# Designing a minibinder against phosphocarrier protein HPr

The target is the phosphocarrier protein HPr from Chloroflexia.

Target sequence: MTEATLTITNAVGLHARPAAMFYKKTREFKSKITIQNLSREGGKELPVSPFNLLQMGVLQGHQVRLRADGDDEQAAIEALTQMVADNFGEE

Starting binder sequence: GTIRLRLGPDVEFEIELDASEEYNVFALFLERGELTIPIDIFAVRKGGSLREAFRREFEELRDDFEEFGVPPDAALFERILRAMEALIAAQ

Every structure and outcome here comes from a computational model, so each is a plausible prediction that no experiment has checked.

## Trial 1: A27M

The starting design is our first incumbent, the design to beat. Its A27, on strand 3, rests against target Y23. What does the longer side chain of A27M do?

The mutant is a poorer predicted binder, and the model cannot place it reliably. There may be too little room here for methionine.

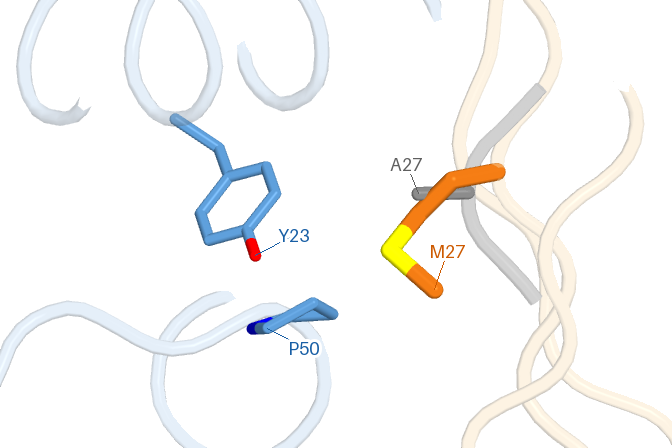
A27M near target Y23 and P50, with the old side chain gray, the new one orange and target residues blue. These views use one predicted model apiece and draw its polar contacts as dashes; only those that persist from model to model count as bonds in the text.

## Trial 2: E16D+D18Q

On binder strand 2, E16 touches and hydrogen-bonds to target Y23 and forms a salt bridge with target R27. Binder D18 lies against target P50 and F51, hydrogen-bonding to S49 and the F51 backbone. How does E16D+D18Q fare?

The calculation disfavors the pair, and no clear binding arrangement emerges. Either the shorter reach at 16 or the lost charge at 18 could be responsible.

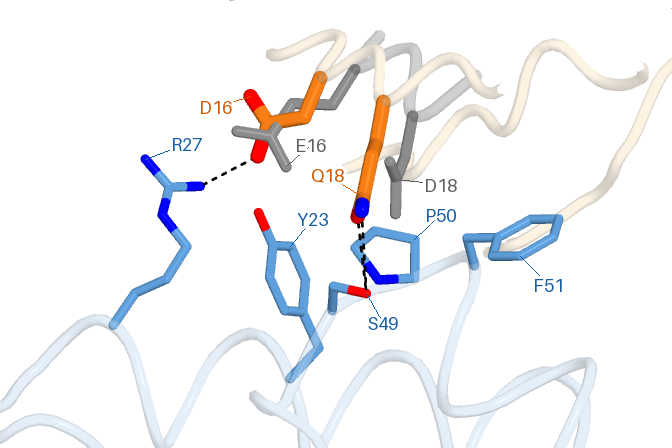
E16D+D18Q with target Y23, R27, S49, P50 and F51.

## Trial 3: S20F

S20, in a binder loop, touches target F51. What happens when S20F offers that ring an aromatic neighbor?

The mutation is predicted to be severely damaging, leaving the binder's placement uncertain. A spot that suits serine probably cannot hold a whole ring.

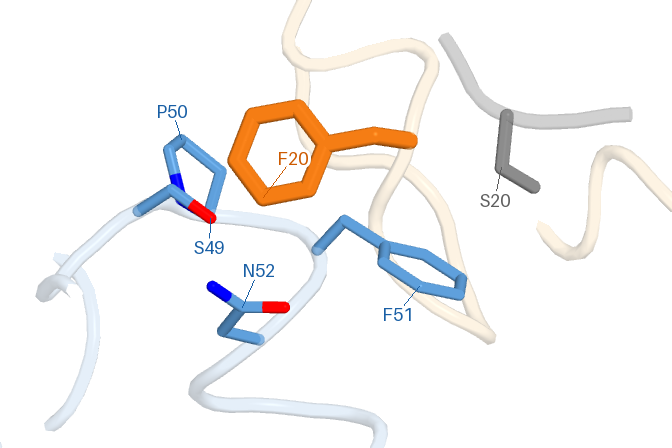
S20F, overlaid on the incumbent's pose, near target S49, P50, F51 and N52.

## Trial 4: D18E

Binder D18 hydrogen-bonds to target S49 and the F51 backbone while touching P50 and F51. What if D18E keeps the charge and adds a methylene?

This is a better predicted binder and becomes the incumbent. E18 keeps the hydrogen bonds and the F51 contact, though it no longer rests on P50. Its extra length may let the carboxylate meet the same donors with less strain.

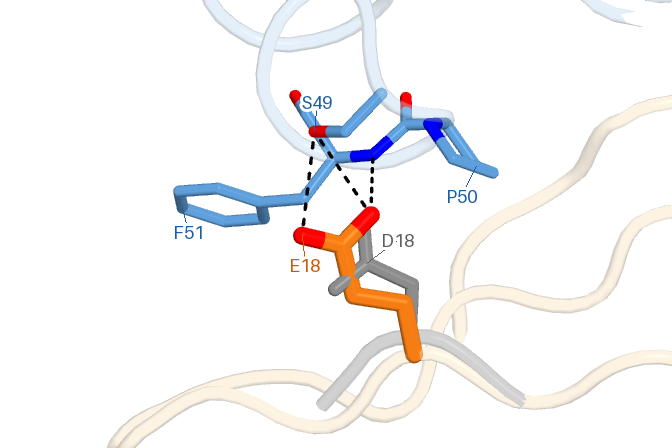
D18E beside target S49, P50 and F51.

## Trial 5: I41A

I41, on binder strand 4, nestles among target A19, A20, P50 and L54. What comes of trimming it with I41A?

Trimming is predicted to impair binding. A41 makes a backbone hydrogen bond with target A16, and binder A27 now meets target P50, but the isoleucine's packing is gone. The gains apparently cannot repay an emptied hydrophobic patch.

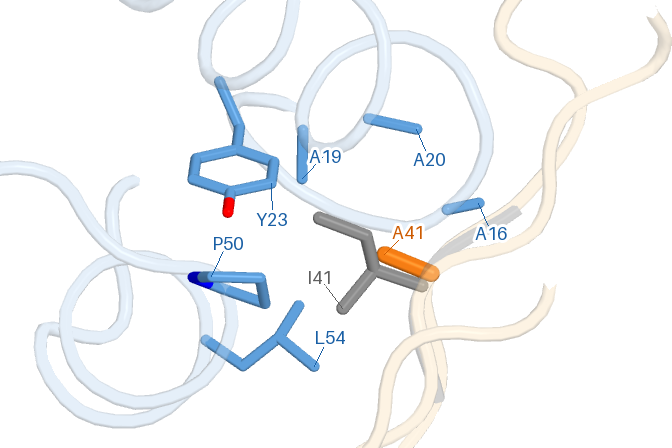
I41A among target A16, A19, A20, P50 and L54.

## Trial 6: E16H

Binder E16 engages target Y23 and pairs with target R27. How does the model respond to E16H?

The histidine version is disfavored and has no dependable docked position. Mostly neutral and shorter in reach, histidine is probably a poor substitute for glutamate opposite an arginine.

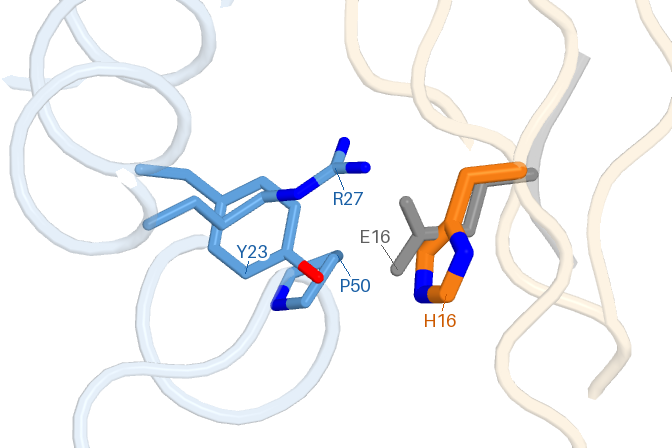
E16H near target Y23, R27 and P50.

## Trial 7: D40Q+D64Y

On the binder, strand 4's D40 grazes target A16, R17 and A20, while helix 1's D64 forms a salt bridge with that R17. What follows when D40Q+D64Y replaces both acids?

The combination is predicted to be damaging, and the modelled complex becomes uncertain. Losing the salt bridge is a plausible cause, although neither mutation is tested alone.

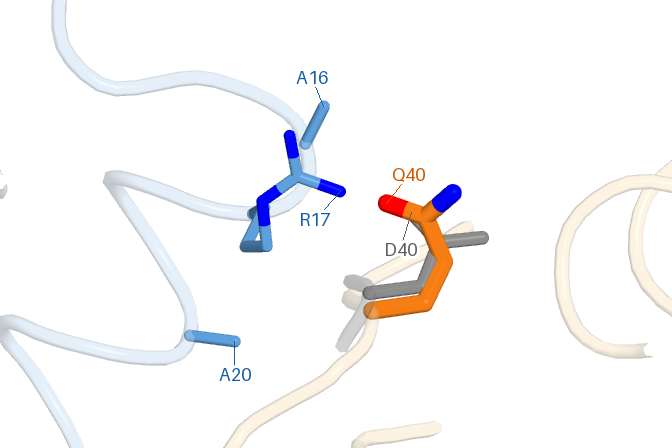
D40Q beside target A16, R17 and A20.

## Trial 8: F42A

F42, on binder strand 4, only brushes target L54. What is the effect of removing its ring with F42A?

The result is a far poorer predicted binder that the model cannot dock with confidence. So slight a contact does not explain this; perhaps the ring supports the binder's own fold.

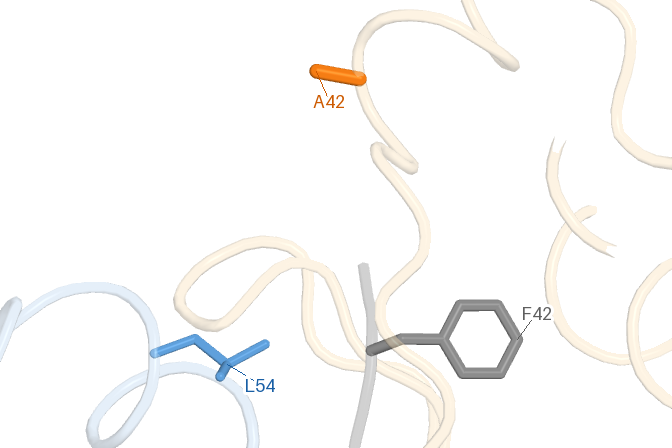
F42A, overlaid on the incumbent's pose, near target L54.

## Trial 9: E14D+I37Y

Binder E14, on strand 2, forms a salt bridge with target R27, and binder I37, on strand 4, skims target R17. Where does E14D+I37Y leave us?

The pair is predicted to be tolerated, with about no change, so the incumbent stays. Neither new residue holds a lasting target contact. The E14 bridge may be dispensable because binder E16 also pairs with R27.

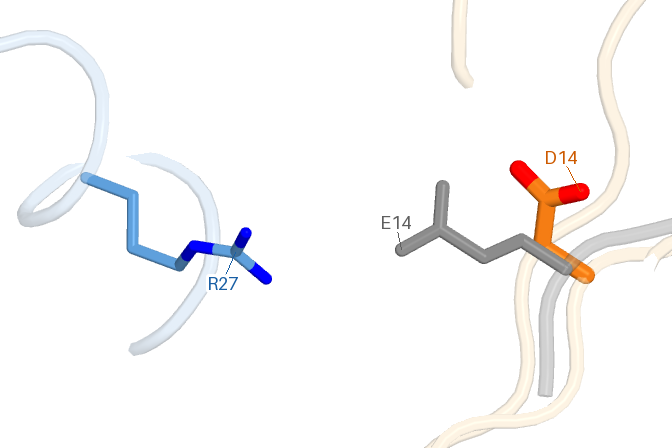
E14D with target R27.

## Trial 10: E18K

Binder E18 touches target F51 and hydrogen-bonds to its backbone and to S49. What does reversing the charge with E18K do?

The calculation strongly disfavors it and finds no convincing pose. A backbone NH needs an acceptor, which lysine's side chain cannot supply, and that likely explains much of the loss.

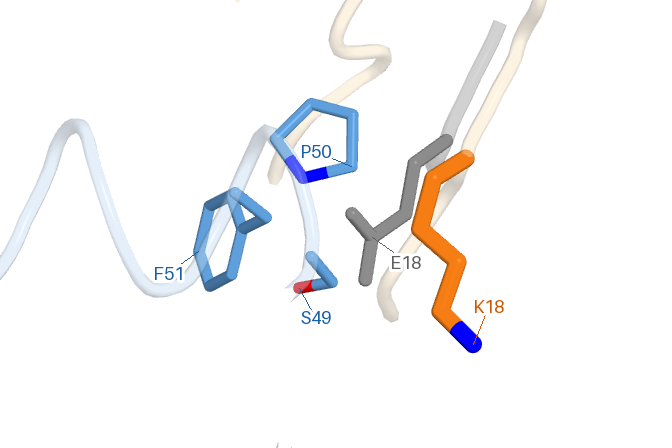
E18K beside target S49, P50 and F51.

## Trial 11: I39L

I39, on binder strand 4, makes only glancing contact with target R17 and A20. Does it matter if I39L moves the side chain's branch point?

It is predicted to improve binding, and L39 joins E18 in the incumbent. The L39 backbone hydrogen-bonds to target R17, and binder I41 gains a backbone hydrogen bond with target A16. Leucine may help the strand settle against the target.

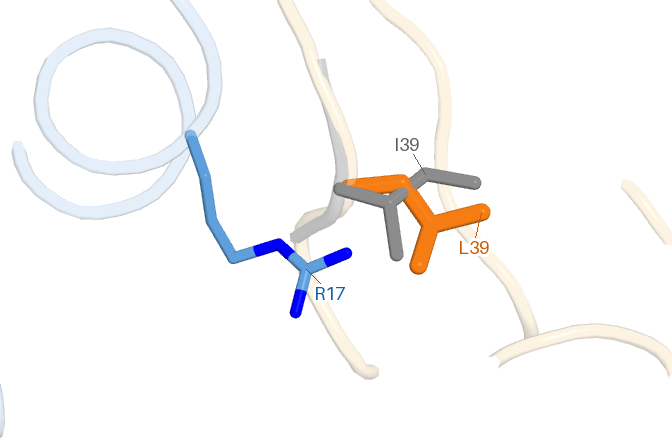
I39L with target R17.

## Trial 12: A27M

In this incumbent, binder A27 scarcely reaches target Y23 and P50. How does A27M fare in the new setting?

It is predicted to impair binding greatly. Methionine packs against both residues, and binder E18 now touches target P50. However, E18 loses its S49 hydrogen bond and F51 packing, and binder E14 loses its bridge to target R27. The added bulk seems to displace the neighboring strand's contacts.

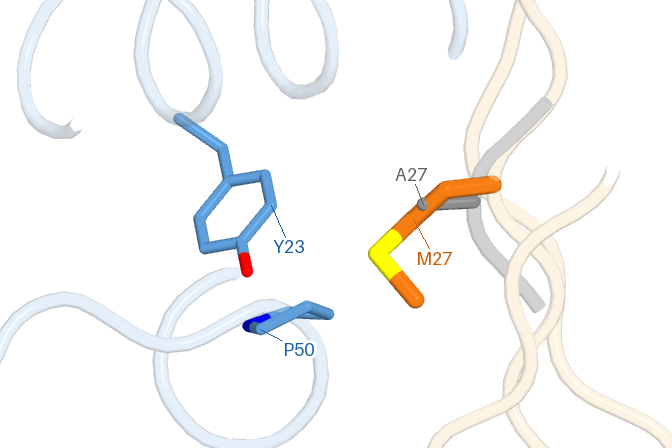
A27M beside target Y23 and P50.

## Trial 13: E18Y+T36S

Binder E18 holds target S49 and F51, while T36, on binder strand 4, leans on target K24. What should we expect from E18Y+T36S?

This is a much poorer predicted binder. Y18 trades the glutamate's contacts for a hydrogen bond to target Y23 and packing with P50, while S36 hydrogen-bonds to K24. Losing the carboxylate is the likelier cause, given E18K, but T36S may contribute.

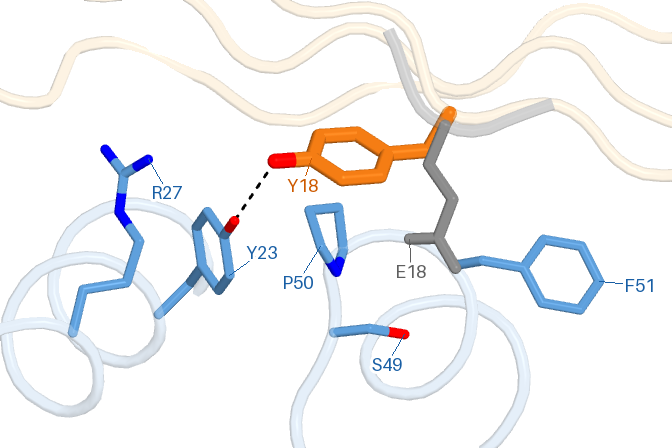
E18Y with target Y23, R27, S49, P50 and F51.

## Trial 14: D40T+E57P

Binder D40 sits at the fringe of target A16, R17 and A20, and E57, in binder helix 1, has no regular target partner. How does D40T+E57P turn out?

The pair is predicted to be advantageous, and both mutations enter the incumbent. T40 rests against target A16, while P57 stays out of the interface. Threonine suits strands and offers a methyl group for packing, whereas proline usually strains helices, but the credit cannot be divided here.

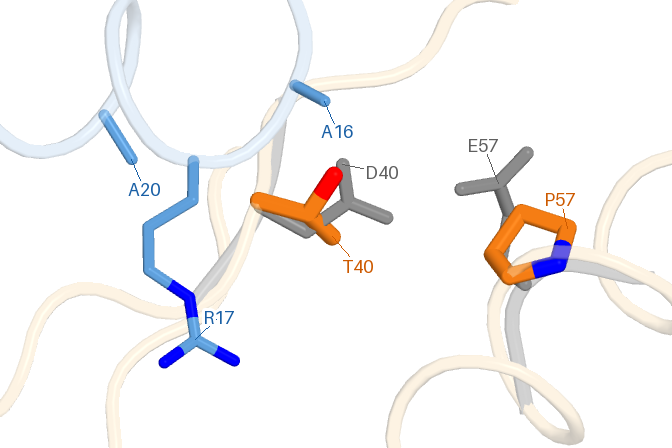
D40T+E57P, with target A16, R17 and A20.

## Trial 15: I41A

Binder I41 now has a backbone hydrogen bond with target A16 as well as its packing on A19, A20, P50 and L54. What does I41A do this time?

It is heavily disfavored by the calculation. The backbone bond survives and binder A27 again picks up target P50, but the packing at 41 vanishes. Both alanine trials suggest that the hydrophobic side chain itself matters.

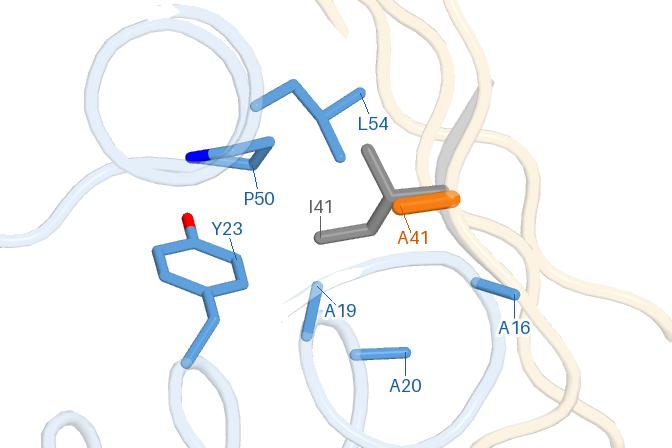
I41A near target A16, A19, A20, P50 and L54.

## Trial 16: V25Y

V25, on binder strand 3, sits against target P50 and F51. What happens when V25Y enlarges it?

Tyrosine is predicted to be very damaging. It keeps those contacts and reaches target L54, but the binder's own Y23 loses hold of target F51. The ring probably crowds a well-fitted patch.

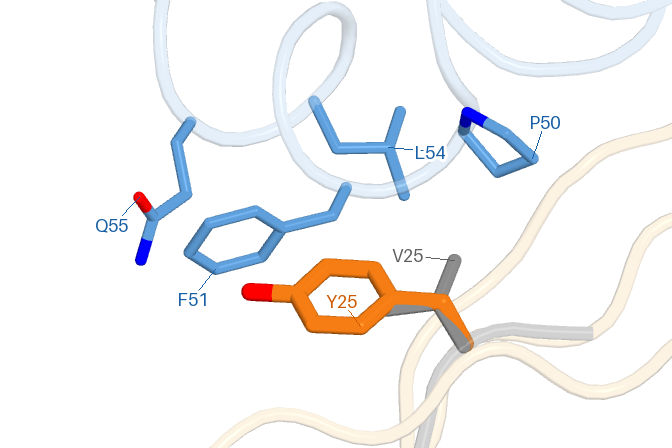
V25Y with target P50, F51, L54 and Q55.

## Trial 17: F68A

F68, in binder helix 1, has no persistent contact with the target. What, if anything, does F68A change?

The calculation favors it, making this the new incumbent. A68 also lacks a target partner, but the backbone of binder P38 gains a hydrogen bond to target R17. Direct contacts at 68 offer no explanation; repacking within the binder may shift strand 4.

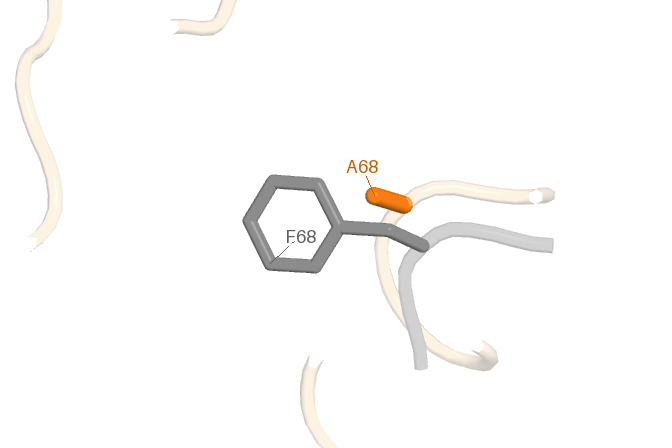
F68A, with no target residue close enough to be drawn.

## What does HPr want from a binder?

The best design overall carries D18E+I39L+D40T+E57P+F68A. It is a far better predicted binder than the start, with a confidently modelled interface.

Final binder sequence: GTIRLRLGPDVEFEIELEASEEYNVFALFLERGELTIPLTIFAVRKGGSLREAFRRPFEELRDDFEEAGVPPDAALFERILRAMEALIAAQ

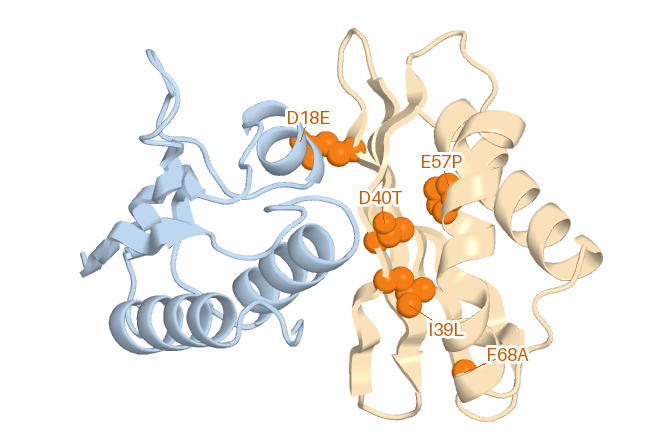
The final complex, with the target pale blue, the binder pale orange and side chains changed from the start as orange spheres.

The predictions favor a closely fitted hydrophobic center. Binder I41 supplies aliphatic bulk against target A19, A20, P50 and L54, while compact binder residues at 20, 25 and 27 fit against target F51, P50 and Y23. The binder's Y23, F29 and P38 extend this packing, though none is varied here.

Around that center, the model prefers acids with enough reach: glutamate at binder position 18 for target S49 and the F51 backbone, glutamate at 16 for target Y23 and R27, and possibly aspartate at 64 for target R17. The acid at 14 appears less important. Favored designs also bring the strand 4 backbone into hydrogen bonds with target A16 and R17, with leucine at binder position 39 and, less certainly, threonine at 40.

The predictions argue against bulky residues at binder positions 20, 25 and 27, against giving up the acids at 16 and 18, and against cutting I41 or F42 down to alanine. A new contact seems worth little when it displaces those already in place.